# A minibinder at the surface of ThiS

The target was the sulfur carrier protein ThiS from Chlorobiaceae.

Target sequence: MICITLNGEKREFPSGSSVADLLKLECAALQKVAVVVNENIVRADERASVMLQDNDQVEILVFAGGG

Starting binder: GKERLSFTELRREFLHFLKSPDTTIEKAVKYIAEIAKKYDEEDVQKLIKFVITTLIDVFGYSKETIIKEIAKHLGKDNPEIIDFVIKFLKSLQ

Backbone model:
């Protein structure tokens, strides 16, 4: 298990979880979102290959009206 | 020797801009130019990556459109920003 900070709150995930896995578990996989890990944006096309690490600072930024 | 952008400030500064209903790529480019004058190069590069990725992933702009607009609005005054943007866009899959 790893522990990250997600939108300011601590969360636990299995070791080896990707950013894509995070979005799926947080019910954000179908939303228009930007994901930032440790002040670096993670592109939609790299989310499955970017792995979460212990103590990562993660933010999911949801856009309601984007086009 | 510029100021440092905190993670919260990076998010706040740009989310306010991106969520505006009249946001255009021209406004995004001008915002990058203003931030580049005030903040450290590392922070500006993080912001540029965030802006460009959001324009592609959320707003559906093509890489070609982004390059064209950045060259159009920043060309003479910000060659290093344009170079960084081109290199970043080429690194995308």
């Amino acid at each position: 298990m790893i522990c990250i900070t997600l939108n300011g709150e601590k969360r636990e995930f299995p070791s080896g979880s990707s950013v894509a896995d995070l979005l799926k578990l947080e019910c954000a996989a179908l939303q228009k979102v930007a994901v930032v890990v440790n002040e670096n944006i993670v592109r939609a096309d790299e989310r499955a290959s970017v792995m979460l690490q212990d103590n990562d600072q993660v933010e999911i930024l949801v856009f309601a009206g984007g086009g | 020797g510029k100021e440092r952008l905190s993670f919260t400030e990076l998010r706040r500064e740009f989310l306010h801009f991106l969520k505006s209903p009249d946001t255009t790529i021209e406004k995004a480019v001008k915002y990058i130019a203003e931030i580049a004058k005030k903040y450290d190069e590392e922070d500006v590069q993080k912001l540029i990556k965030f802006v460009i990725t959001t324009l592609i992933d959320v707003f559906g702009y093509s890489k070609e459109t982004i390059i064209k607009e950045i060259a159009k609005h920043l060309g003479k005054d910000n060659p290093e920003i344009i170079d960084f943007v081109i290199k970043f866009l080429k690194s995308l899959q």

All structures and binding outcomes described here were predicted by computation, and none was measured.

## Helices 1 and 3 against the target's strands

The first design changed L to Q at position 15, K to H at 19 and T to V at 53. L15 had rested on target L61 and F63, K19 had touched target F63 and hydrogen-bonded to the V62 backbone, and T53 had met target I41 and R43. In simulations, this design was predicted to bind more favorably than the starting binder, and it became the reference. The side-chain contacts persisted, though H19 lacked the hydrogen bond in this model. Valine may have suited target I41 better than polar threonine, but no change was tested alone.

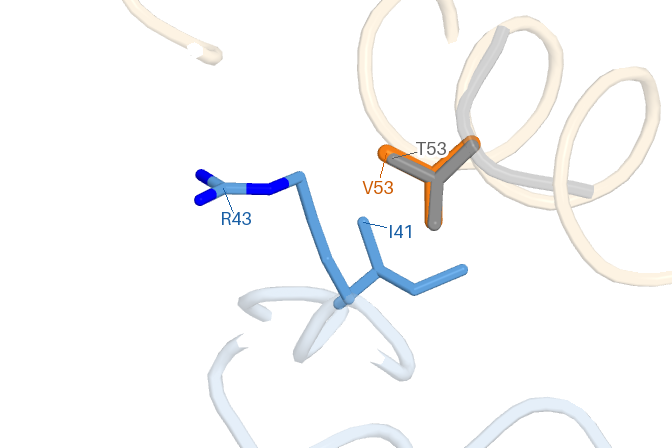
T to V at position 53 beside target I41 and R43, with the old side chain gray, the new one orange and target residues blue. Here and below, any dashes link polar atoms that lie close in one sampled model; the text goes by what most predictions agree on, which may be fewer bonds.

Next came T to V at position 8, R to Q at 11 and R to M at 12. T8 had grazed target E39, both arginines had formed salt bridges with target E59, and R11 had also covered target L61. The predicted verdict was impaired binding, so the reference stood. V8 reached target E59, but Q11 and M12 scarcely met the surface. Losing both positive charges near that glutamate, with little packing in return, probably contributed.

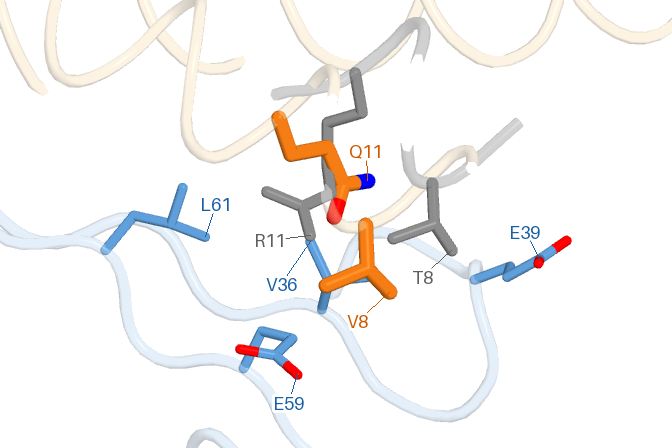
R to Q at position 11 and T to V at 8, with target V36, E39, E59 and L61.

Another design changed F to R at position 7 and F to L at 59, replacing rings that had lain against target E39 and F63, respectively. It was expected to attach far less firmly and was dropped. No reliable bound arrangement emerged, so contacts could not explain the result, although either ring might have helped hold the helices in place.

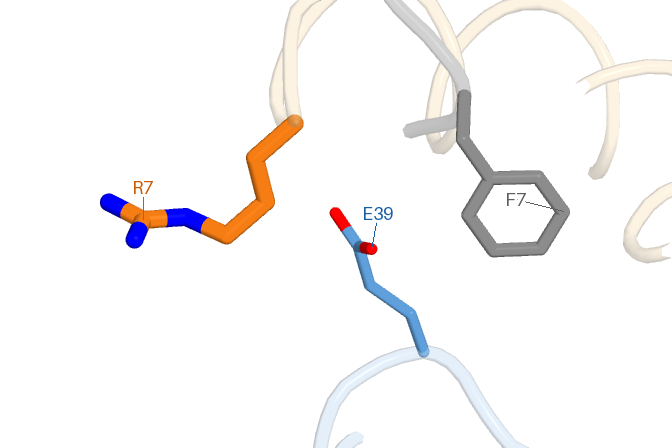
F to R at position 7 near target E39, with the variant laid onto the earlier design's pose.

The following design combined R to Y at position 12, F to I at 50 and S to T at 91. R12 had paired with target E59, F50 had spanned target V36, I41 and L61, and S91 had made no lasting contact. Estimated affinity was lower than that of the reference, which was retained. The binder shifted, Y12 found no steady partner, and I50 fell short of target L61. Isoleucine was perhaps too small to bridge this hydrophobic patch.

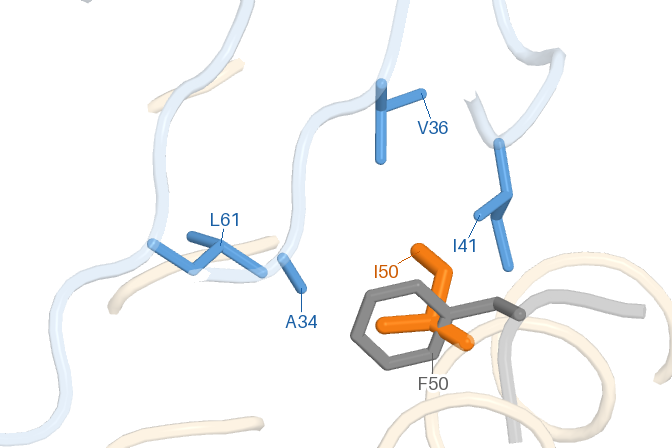
F to I at position 50, with target A34, V36, I41 and L61.

## The surface around target L61 and F63

R to L at position 11 was paired with V to I at 58. R11 had engaged target E59 and L61, while V58 had touched target K32 and F63. The pair favored binding in the prediction, and this design became the reference. L11 gave up the salt bridge but lay against target V36 and L61, and I58 extended to target V33. Binder R12 and Q15 also gained hydrogen bonds to target N7 and the V62 backbone, respectively. Better hydrophobic coverage plausibly outweighed the lost charge pair.

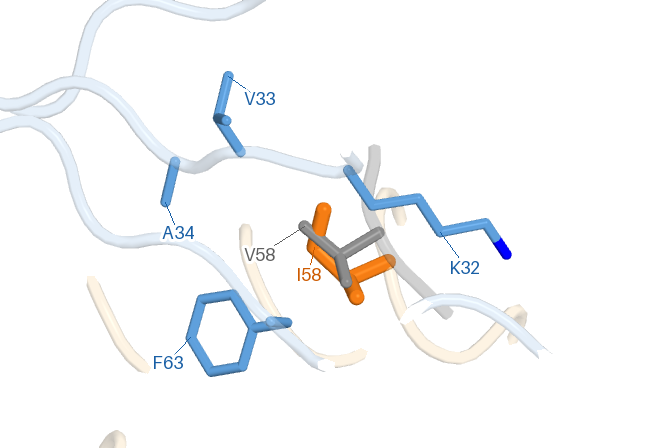
V to I at position 58, with target K32, V33, A34 and F63.

A further design changed L to Y at position 11, F to L at 59 and L to F at 92. The old residues had contacted target V36 and L61, target F63, and target R43, in that order. Its modelled binding was far less favorable than that of the reference, and the changes were discarded. Each new residue kept those partners, and Y11 added target E59, but binder T8 and R12 lost their hold on that glutamate. Tyrosine may have crowded its neighbors, though the other changes could share the cost.

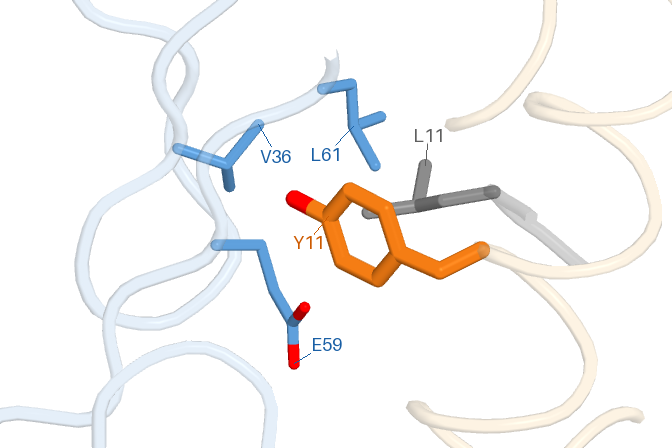
L to Y at position 11, with target V36, E59 and L61.

I to D at position 58 was tested alone, replacing a side chain nestled against target K32, V33 and F63. The computed verdict was severe impairment, and isoleucine stayed. D58 touched only target F63, which binder L18 and T54 no longer reached. Despite the nearby lysine, the site apparently called for a nonpolar group, since a carboxylate is costly to withdraw from water.

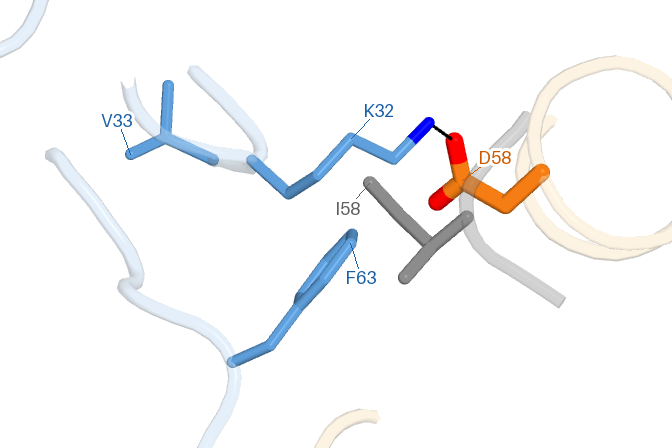
I to D at position 58, with target K32, V33 and F63.

## The flanks of the interface

V to M at position 53 came with L to Y at 92. Both old residues had leaned on target R43, and V53 also on target I41. The binder was predicted to attach much less firmly, so neither change was kept. With no dependable model of the complex, crowding near target R43 by the two larger side chains remained a conjecture.

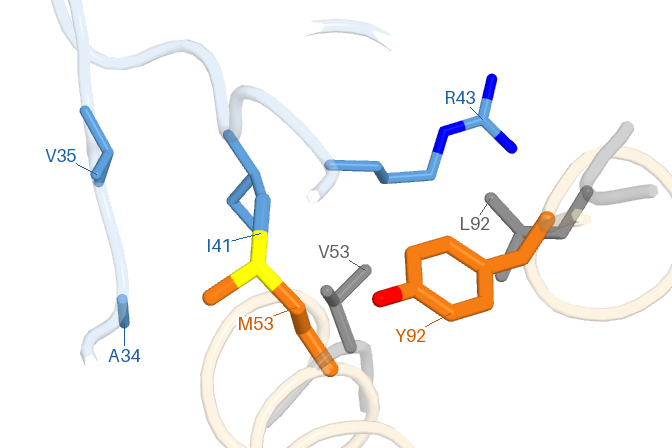
V to M at position 53 and L to Y at 92, with target A34, V35, I41 and R43.

The next design changed T to R at position 8, H to V at 19 and F to M at 59. T8 had touched target E59, H19 and F59 had met target F63, and H19 had hydrogen-bonded to the target's V62 backbone in this reference. Affinity was estimated to be lower, leaving the reference in place. R8 formed a salt bridge with target E59 and M59 kept its contact, but the binder shifted and V19 only brushed target A64. Valine's side chain cannot hydrogen-bond, which may have loosened this end of helix 1.

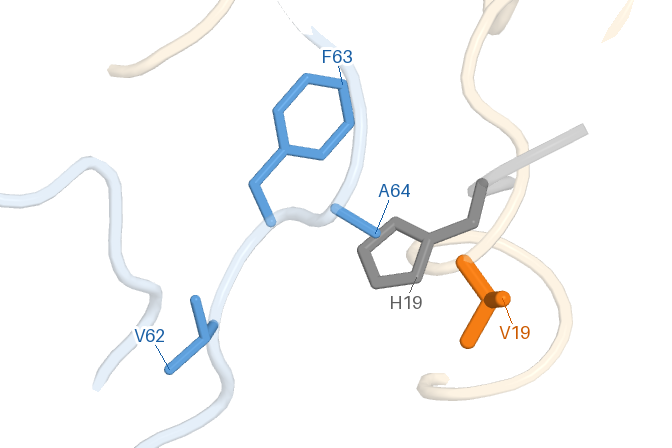
H to V at position 19, with target V62, F63 and A64.

I to L at position 56 altered a residue that had only skimmed target R43. Its predicted influence on binding was neutral, and it was not adopted. Leucine made the same faint contact, suggesting that exact shape mattered little at this margin.

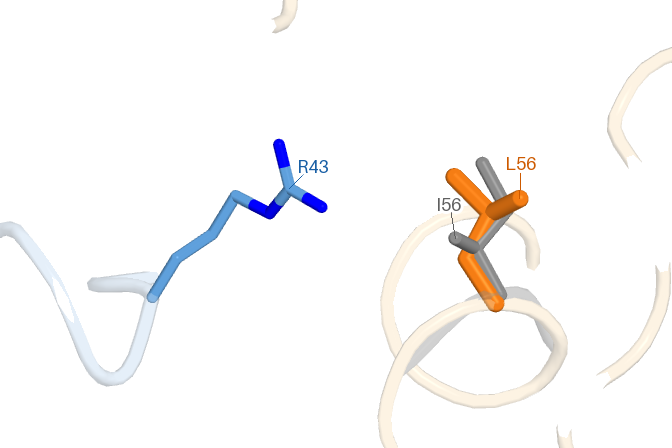
I to L at position 56 near target R43.

## Helix 1 along target residues 59 to 64

R to F at position 12 replaced a well-connected residue. Arginine had formed a salt bridge with target E59, hydrogen-bonded to target N7 and the I60 backbone, and rested on target L61. In simulations, the design was predicted to bind about as favorably as the reference, which was kept. F12 retained only the contact with target L61. The polar bonds may have been worth little once the cost of shedding water was paid, or the ring's packing may have compensated.

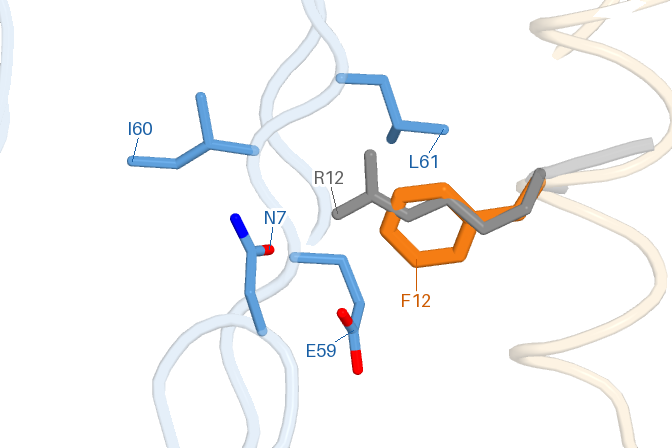
R to F at position 12, with target N7, E59, I60 and L61.

Another design changed Q to R at position 15, L to V at 18 and H to R at 19. All three old residues had touched target F63, Q15 had also met target L61, and Q15 and H19 had bonded to the target's V62 backbone. The predicted verdict was impairment, and the design was set aside. V18 kept its contact, but the binder shifted, R15 paired with target E59, and R19 had no stable partner. The new salt bridge seemingly failed to repay the lost backbone bonds.

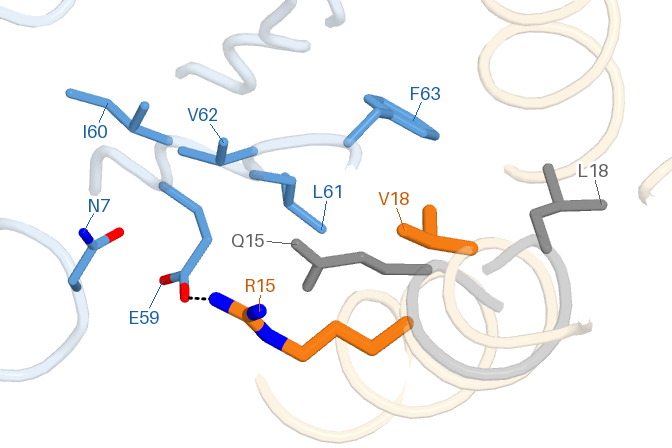
Q to R at position 15 and L to V at 18, with target N7, E59, I60, L61, V62 and F63.

L to M at position 5 was combined with T to R at 8 and D to E at 57. L5 had lacked a steady target contact, T8 had touched target E59, and D57 had paired with target R43. This binder was expected to attach more firmly and became the reference. M5 stayed uninvolved, R8 formed a salt bridge with target E59 and bonded to the N7 backbone, and E57 reached the backbone of target A44. Longer reach probably helped at 8 or 57. Since R8 had also appeared in a design predicted to be weaker, its value may have depended on the accompanying changes.

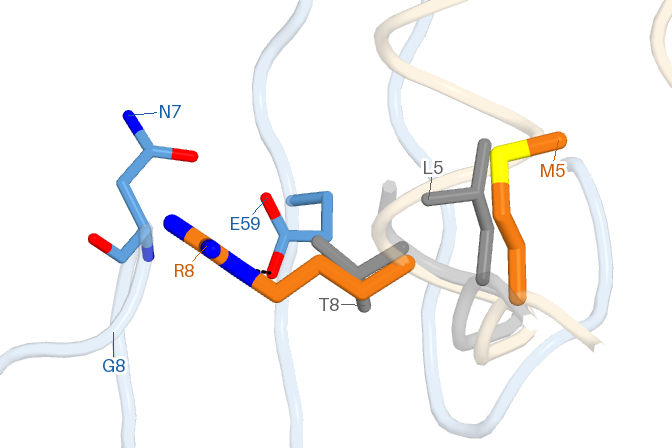
T to R at position 8 and L to M at 5, with target N7, G8 and E59.

## The center of the interface and its rim

R to M at position 12 was joined by F to N at 50 and I to H at 58. R12 had engaged target N7, E59, I60 and L61; F50 had covered target V36, I41 and L61; and I58 had met target K32, V33 and F63. Estimated affinity fell far below that of the reference, which stood. No credible complex was obtained. Because position 12 had tolerated phenylalanine, the polar residues at hydrophobic positions 50 and 58 were the likelier cause.

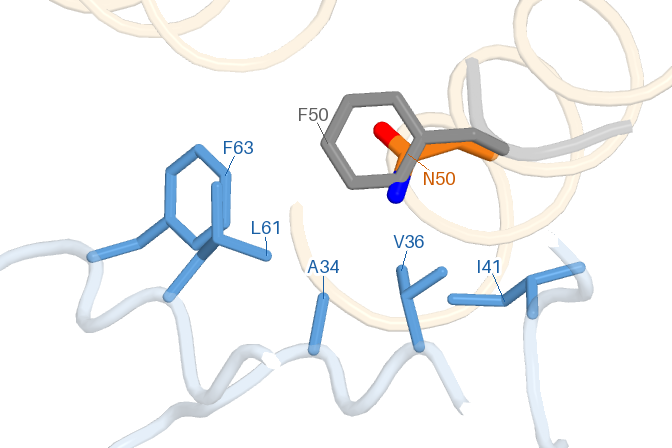
F to N at position 50 with target A34, V36, I41, L61 and F63, the variant laid onto the earlier design's pose.

L to H at position 11 accompanied L to Y at 92. In this reference, L11 had rested on target V36 and E59, and L92 on target R43. The pair strongly disfavored binding in the prediction and was rejected. The model yielded no trustworthy contacts to explain this. Every design with an aromatic residue at either position had fared much worse, but always with other changes present.

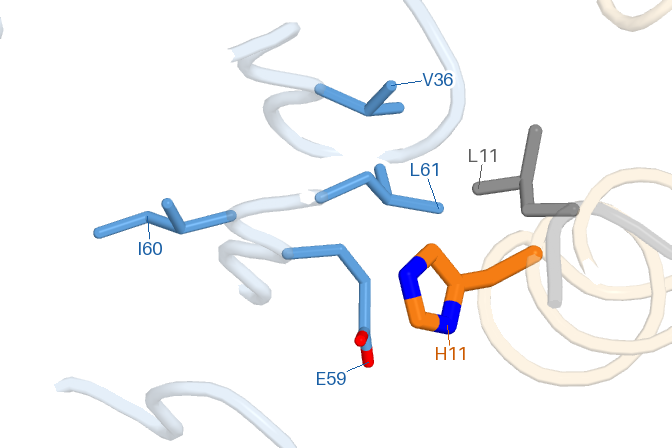
L to H at position 11 with target V36, E59, I60 and L61, the variant laid onto the earlier design's pose.

H to N at position 19 was made alone. Histidine had by then been touching target F63 and A64 and hydrogen-bonding to the A64 backbone. In simulations, the design was predicted to bind more favorably, and it became the reference. N19 bonded to the backbone of both target V62 and A64 while staying against F63. Its compact amide, both a donor and an acceptor, apparently matched this stretch of main chain.

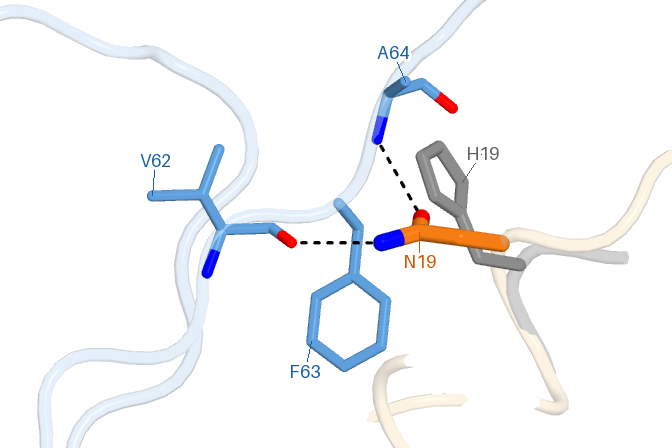
H to N at position 19, with target V62, F63 and A64.

## What the target asks of a binder

The N19 design was the best overall, predicted to bind far better than the starting binder. It carried forward M5, R8, L11, Q15, N19, V53, E57 and I58.

Final binder: GKERMSFRELLREFQHFLNSPDTTIEKAVKYIAEIAKKYDEEDVQKLIKFVIVTLIEIFGYSKETIIKEIAKHLGKDNPEIIDFVIKFLKSLQ

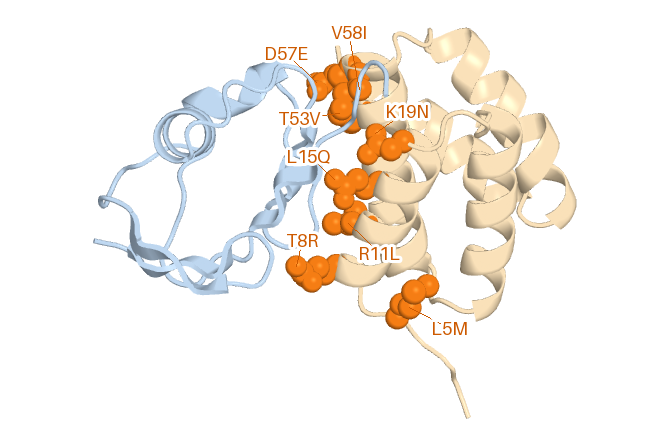
The whole final complex, with the target pale blue, the binder pale orange and side chains that differ from the start as orange spheres.

The predictions favored a hydrophobic center: binder F50 across target V36, I41 and L61, leucine at 11, valine at 53, and isoleucine at 58 against target V33 and F63. Binder L18 and F59 also met target F63, and F7 and L92 lay on the flanks.

Around that center, they favored polar side chains able to reach the target's backbone, most clearly asparagine at 19, along with Q15 and E57. Binder R8 and R12 complemented target E59, although position 12 accepted phenylalanine and position 56 accepted leucine.

The clearest thing to avoid was aspartate at 58. Evidence from combined changes also argued against smaller or polar residues at 50, aromatic residues at 11 or 92, replacing F7 or F59, and giving up backbone hydrogen bonds at 15 and 19 for an added salt bridge.